Nanobody edits against a RelE/ParE family toxin

The target is a type II toxin-antitoxin system RelE/ParE family toxin from Planomonospora: MARYTVFLDHEAALAASAMPDRVLKEIVSVLGTLAEDPYPGSDMLDPEGPQTERLVVGESVVMTLVINESAHEINVLGVIWTG

The starting nanobody, numbered sequentially along its chain, is: QVQLQESGGGLVQAGGSLRLSCAASGTISSLALMGWYRQAPGKERELVAGILRRNRTKYADSVKSRFTISRDNAKNTVYLQMNSLKPEDTAVYYCAALPYPFLNDLYWGQGTQVTVSS

Folding the sequences together gives this model.
């Protein structure tokens, strides 16, 4: 299966741009893994909601994302640095 | 606005146990995530344990099998049972919460000190 194309929403990109390099490295690594398959590495945001809305709890970040299956895209809606 | 209040920190000898509590209050409808992070002197804040909706849990590798996170939904309170404590667990432990559906901020408590003596 081809990799998903990953996009950061404007607000997510702004938040990430202000973070330390080590946090950016974690984000890039996690997004690289999610691009191969976004479901095993994330959790449903709402168990009663759509499977395509995901929460990622990393070591230094929490991310929210939406998967667009028809376009084979991941849209990162938010990135929160936990430090 | 979410307010978090931690309790249960203290001084304990290696091999001992502590139980941390964190109660969430304020204007909340539900929480997507509650969890514990810790920061030792000279170190970066790191995830210890998190609990998501429907009780899905995540743990840092360094605490797996020794720490257990649990939740009382009626009280919006999470607990961290810390067993077999080691000096390297010494840190300030912070409670964190992510309100749902407004997923724009992670809210933090003031922190509680855990000190494990050898």
């Amino acid at each position: 299966m081809a990799r998903y194309t990953v996009f950061l929403d404007h607000e997510a990109a702004l938040a990430a741009s202000a973070m330390p390099d080590r946090v950016l490295k974690e984000i890039v690594s996690v997004l690289g893994t999610l691009a191969e398959d976004p479901y095993p590495g994330s959790d449903m945001l709402d168990p009663e909601g759509p499977q395509t809305e995901r929460l990622v709890v990393g070591e230094s970040v929490v991310m929210t994302l939406v998967i667009n299956e028809s376009a084979h895209e991941i849209n990162v809606l938010g990135v929160i640095w936990t430090g | 606005q979410v307010q978090l209040q931690e309790s249960g920190g203290g001084l304990v000898q290696a091999g001992g146990s502590l139980r941390l509590s964190c109660a969430a209050s304020g204007t909340i409808s539900s929480l997507a995530l509650m969890g514990w992070y810790r920061q030792a002197p000279g170190k970066e804040r790191e995830l210890v344990a998190g609990i998501l909706r429907r009780n899905r849990t995540k743990y840092a590798d360094s605490v797996k099998s020794r720490f257990t996170i649990s939740r009382d939904n009626a009280k919006n309170t999470v607990y961290l049972q810390m067993n077999s404590l080691k000096p390297e667990d010494t840190a300030v432990y912070y409670c964190a919460a992510l309100p749902y559906p407004f997923l724009n901020d992670l809210y933090w408590g003031q922190g509680t000190q855990v000190t494990v003596s050898s």

Every structure and binding outcome here comes from prediction, with nothing measured.

Problem: With the starting nanobody as the baseline, what does L52D+R56K in CDR2 do?

Solution: Predicted affinity decreases sharply. Binder L52 lies against target D43 and L55, whereas D52 loses the L55 contact and puts a negative charge beside D43. K56 keeps arginine's salt bridge to D43, but binder K58 loses its own. Charge repulsion is a likely cause, though the edits are not separated.

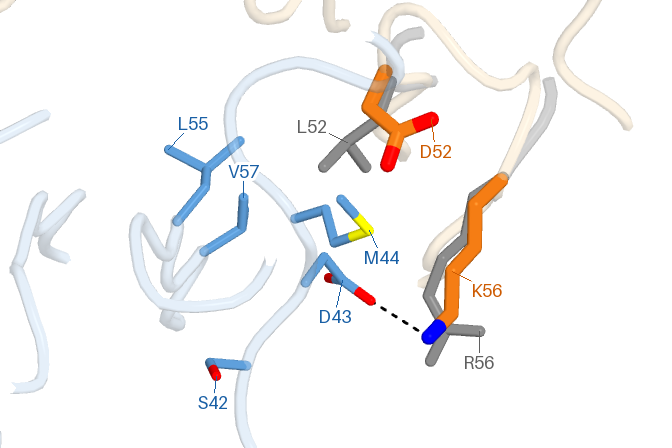
L52D+R56K near target D43 and L55, with old side chains gray, new ones orange and target residues blue. Only one of the repeated predictions is pictured each time, with dashes for its possible hydrogen bonds; the description keeps to bonds found in a majority of the models.

Problem: How does L33F+R54S, in CDR1 and CDR2, compare with the baseline?

Solution: The mutant scores above it and becomes the new baseline. F33 touches target V57, as leucine did, and S54 retains arginine's contact with target P47. A larger ring may cover the nonpolar valine better, but neither edit is isolated. The contacts do not explain the gain, since binder L47 and Y100 actually lose hydrogen bonds to the target.

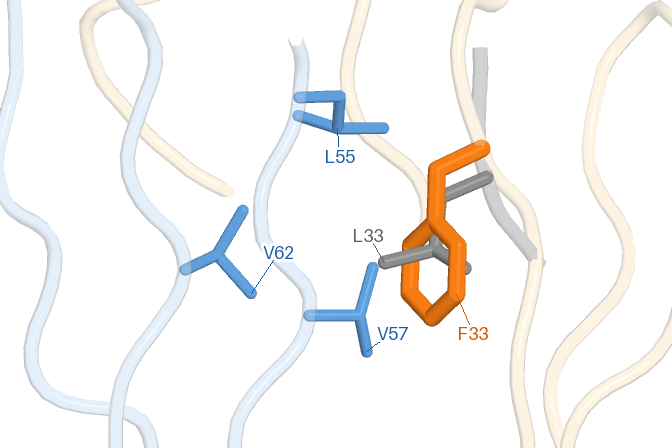
L33F with target L55, V57 and V62.

Problem: What follows from Y100F+D105F in CDR3?

Solution: Predicted affinity is essentially unchanged, so the baseline stays. Binder Y100 rests against L45 in a target loop, and F100 meets both L45 and D46, suggesting that the hydroxyl is dispensable. Binder position 105 only grazes target I80 with either side chain.

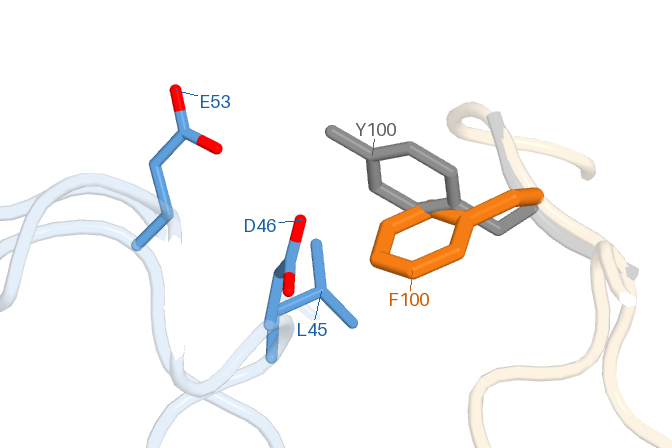
Y100F with target L45, D46 and E53.

Problem: Where does F33E+L52I, in CDR1 and CDR2, score?

Solution: It falls far below the baseline. E33 keeps the contact with target V57 and adds L55, but sets a carboxylate against nonpolar strand residues, where shedding water is probably costly. I52 touches target D43 and L55 just as leucine does, while binder K58 loses its salt bridge to D43. Either edit could contribute.

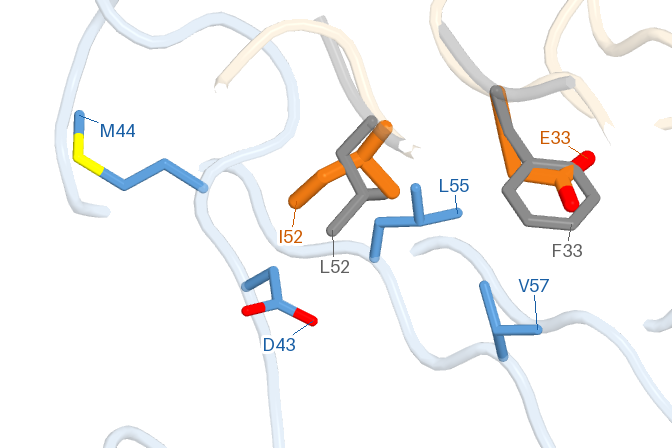
F33E+L52I with target D43, L55 and V57.

Problem: What happens with L52I+S54F, both in CDR2?

Solution: Predicted affinity decreases. I52 adds target V57 to leucine's contacts, and F54 meets target P47 as serine does. Binder K58 trades its D43 salt bridge for a hydrogen bond to the V57 backbone. Both mutants containing I52 lose ground, so its branching near the backbone may fit poorly, although it never appears alone.

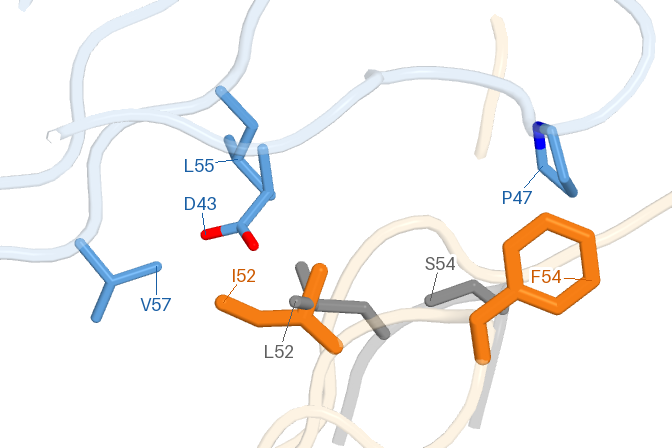
L52I+S54F with target D43, P47, L55 and V57.

Problem: How does the CDR2 mutant R53W+K58H fare?

Solution: It scores far below the baseline. Binder R53 and K58 form salt bridges with target D46 and D43, respectively, and both bridges vanish. W53 still touches D46 and P47 and gains a hydrogen bond to the target's M44 backbone, while H58 keeps only V57. Removing both positive charges beside this acidic loop may be costly, as may tryptophan's bulk.

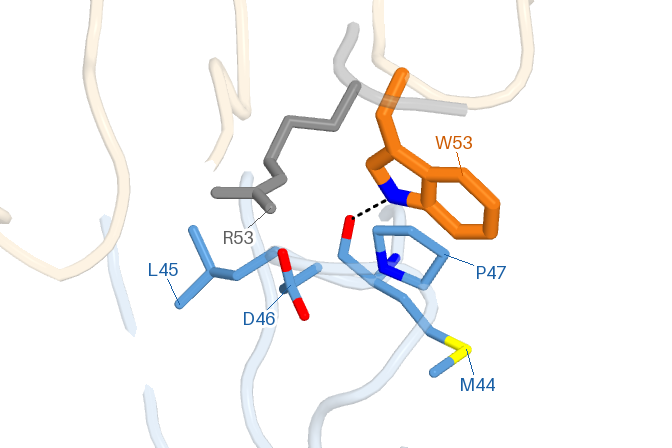
R53W with target M44, D46 and P47.

Problem: Does S54G+R56K in CDR2 change predicted affinity?

Solution: It stays about level, and the baseline is kept. Lacking a side chain, G54 only brushes target P47, while K56 preserves arginine's contact and salt bridge with target D43. Lysine's apparent harmlessness here points toward D52 as the trouble in L52D+R56K.

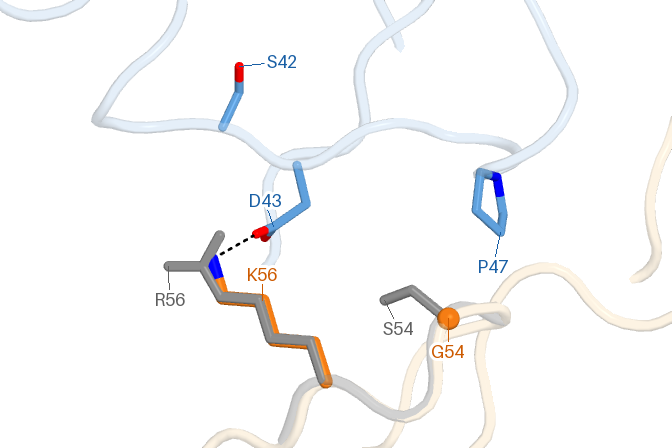
S54G+R56K with target S42, D43 and P47.

Problem: What is the effect of L52F+R56N in CDR2?

Solution: Predicted affinity increases, and both edits join L33F+R54S in the baseline. F52 keeps target D43 and L55 and extends to V57, while binder F33 now reaches L55 too. N56 replaces the salt bridge to D43 with a hydrogen bond. Binder L47, in the framework, regains its backbone hydrogen bond with target E59, although K58 loses its D43 bridge. Fuller coverage of the nonpolar patch and a compact polar partner for D43 are plausible reasons, but the credit cannot be divided.

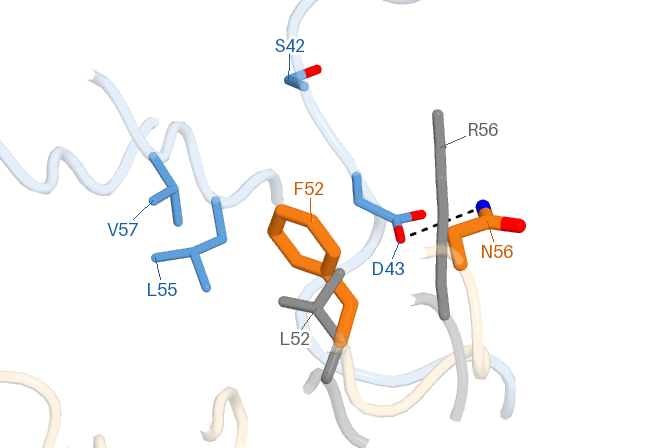
L52F+R56N with target D43, L55 and V57.

Problem: How does A32W+Y100N, in CDR1 and CDR3, compare?

Solution: This mutant scores below the baseline. Binder A32 only skims target L45 and L55, whereas W32 presses against L45 and D46. Those are the residues Y100 covers, and the shorter N100 makes no consistent contact. Binder L103 also loses target L45 and T64. The tryptophan may be a poor substitute for this CDR3 packing, or may disturb it.

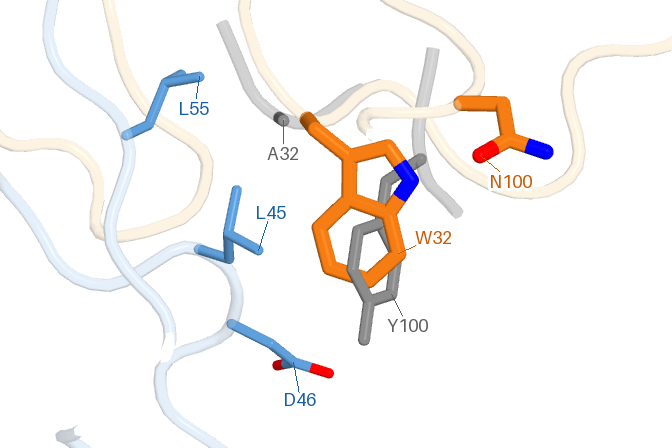
A32W+Y100N with target L45, D46 and L55.

Problem: What does R53A+Y100R, in CDR2 and CDR3, do to predicted affinity?

Solution: It hardly moves, leaving the baseline in place. A53 keeps target P47 but gives up the salt bridge to D46. R100 forms a bridge to that same aspartate and trades tyrosine's packing against L45 for a hydrogen bond to its backbone. One arginine may be standing in for the other.

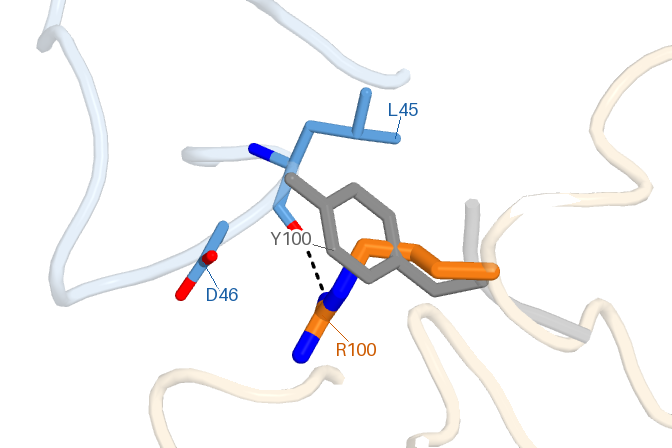
Y100R with target L45 and D46.

Problem: Where does F33V+L98F, in CDR1 and CDR3, land?

Solution: It lands far below the baseline. V33 still touches target L55 and V57, but with much less surface to offer than phenylalanine. Binder position 98 shifts from target L55 to V62, and binder L103 loses L45. Thinner coverage of the L55 and V57 patch could explain the drop, with either edit contributing.

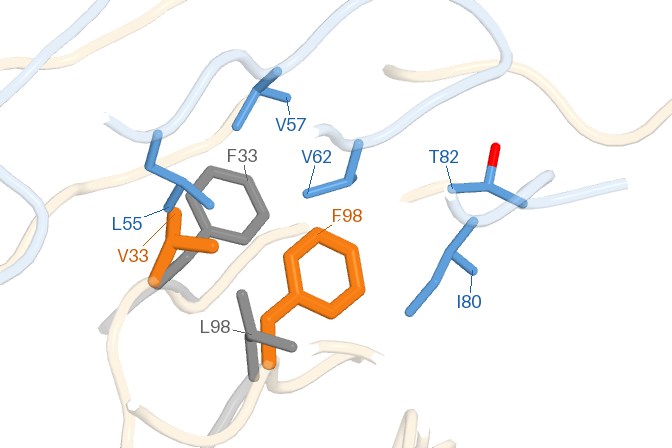
F33V+L98F with target L55, V57 and V62.

Problem: What results from F52A+D105Y, in CDR2 and CDR3?

Solution: The mutant scores about level with the baseline, which stays. A52 keeps target D43 but loses L55 and V57, and Y105, like aspartate, hardly reaches target I80. Binder R45 gains a hydrogen bond to the target's T82 backbone, while L47 loses its bond to E59. The contacts do not readily explain the tie, which cautions against crediting F52 alone for the earlier gain.

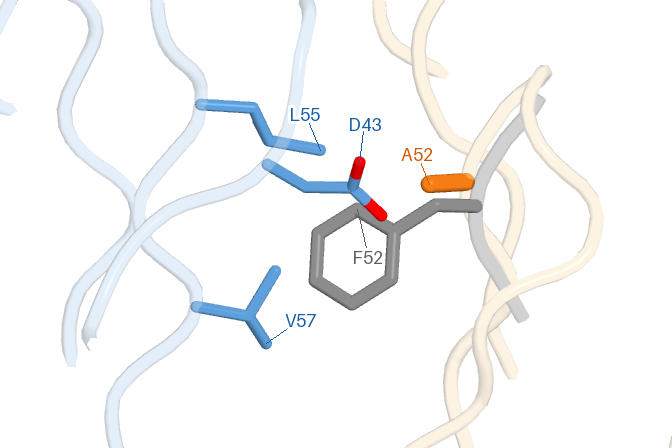
F52A with target D43, L55 and V57.

Problem: How does P99V+Y100R in CDR3 perform?

Solution: Predicted affinity is roughly the same, and neither edit is kept. Binder position 99 has no lasting target contact as proline or valine. R100 merely brushes target L45, D46 and E53, forming no salt bridge this time, with R53 still present. Tyrosine's close contact with L45 and D46 therefore seems dispensable here.

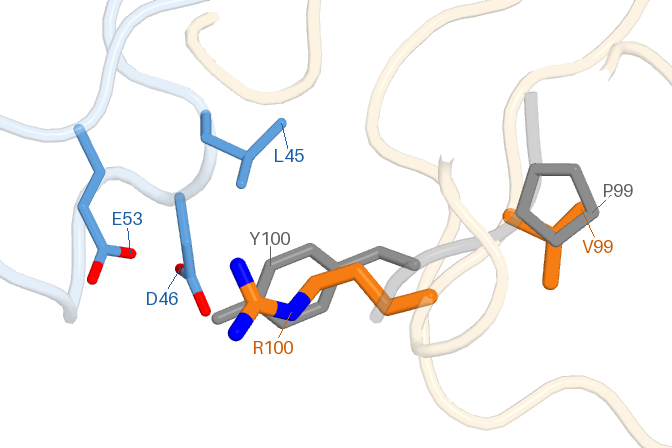
P99V+Y100R with target L45, D46 and E53.

Problem: What about L98F+F102P in CDR3?

Solution: The score is comparable, so the baseline stands. F98 keeps target L55 and adds V62, T64 and I80. Binder F102 has no stable contact, but P102 meets target L45 and T64 as binder L103 lets go of them, so gains and losses may cancel. Tolerance of F98 here makes V33 the likelier culprit in F33V+L98F, though P102 could be compensating.

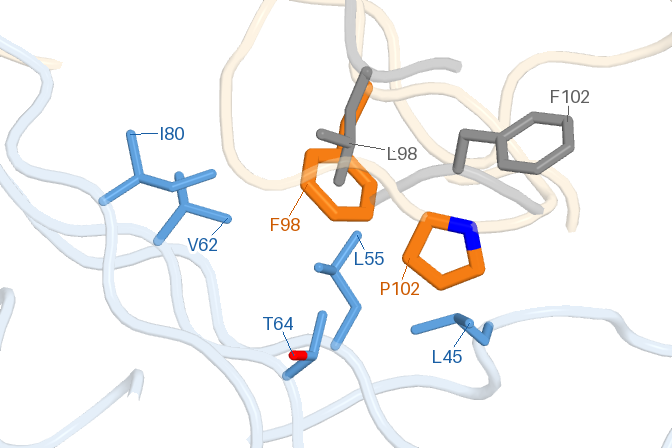
L98F+F102P with target L45, L55, V62, T64 and I80.

Problem: Does K58Q+L106M, in CDR2 and CDR3, shift the prediction?

Solution: There is no clear change, and the baseline is retained. Q58 donates a hydrogen bond to the target's V57 backbone as lysine does, a job that needs no charge. M106 takes over leucine's nonpolar contact with target I80.

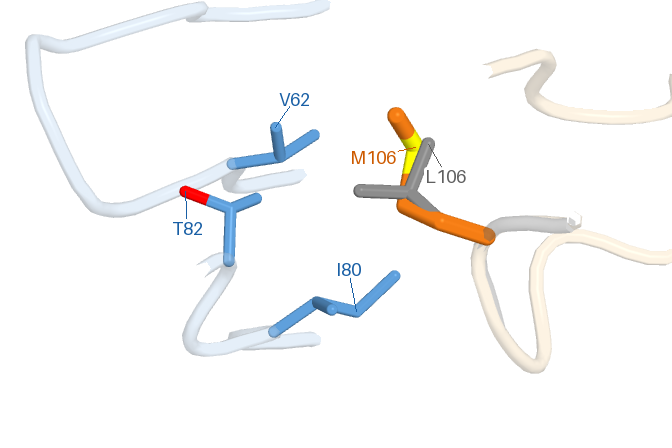
L106M with target V62, I80 and T82.

Problem: What does N56R+D105Y, in CDR2 and CDR3, produce?

Solution: Predicted affinity decreases. Binder N56 hydrogen-bonds to target D43. R56 still touches D43 but bonds instead to the backbone of target P40 and S42, without forming a salt bridge. Y105 remains at the fringe of target I80. Since D105Y also appears in a level mutant, losing asparagine's bond is the likelier cause, though this is not isolated.

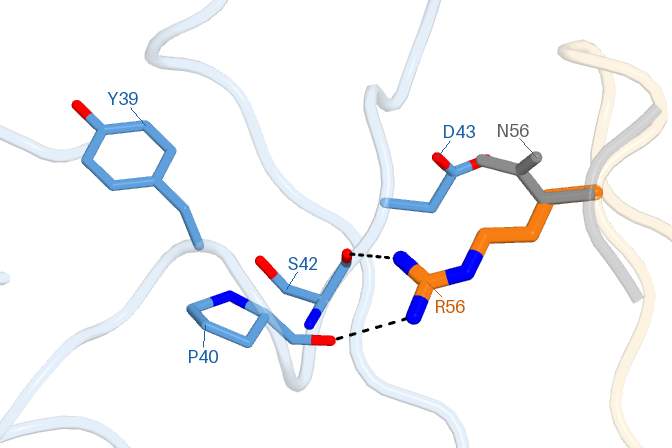
N56R with target P40, S42 and D43.

The best design overall carries L33F+L52F+R54S+R56N and scores far above the start, with a confidently predicted interface: QVQLQESGGGLVQAGGSLRLSCAASGTISSLAFMGWYRQAPGKERELVAGIFRSNNTKYADSVKSRFTISRDNAKNTVYLQMNSLKPEDTAVYYCAALPYPFLNDLYWGQGTQVTVSS

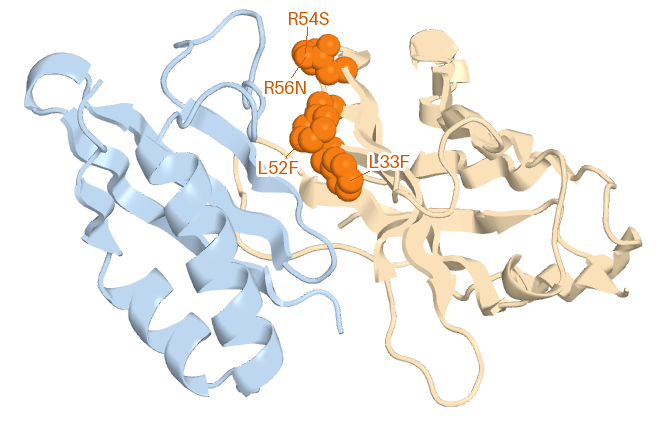
The final complex, with the target pale blue, the binder pale orange and the changed side chains as orange spheres.

The predictions favor nonpolar coverage of target L55 and V57, supplied by binder F33, F52, L47 and L98. Position 33 appears to want a large hydrophobic side chain, as mutants with glutamate or valine there score far lower. Position 52 carries phenylalanine in the best design and tolerates alanine in one pairing, but mutants with aspartate or isoleucine score lower.

At the target's acidic loop, the predictions favor compact hydrogen-bond donors for D43, namely binder S54 and N56, and a positive partner for D46, from R53 or possibly an arginine at 100. Binder Y100 and L103 cover target L45, and position 100 accepts phenylalanine or arginine, while the asparagine mutant scores lower. Binder K58 bonds to the V57 backbone, which glutamine can also do.

The remaining modelled contacts pair binder L106 with target I80, framework Y37 and W108 with T82, E44 with R22, and the L47 backbone with E59. Of these positions only 106 is varied, and it accepts methionine. Aromatic side chains at 105 show no predicted benefit. Above all, the predictions argue against negative charge beside D43 or the nonpolar patch, shrinking position 33, and combining R53W with K58H.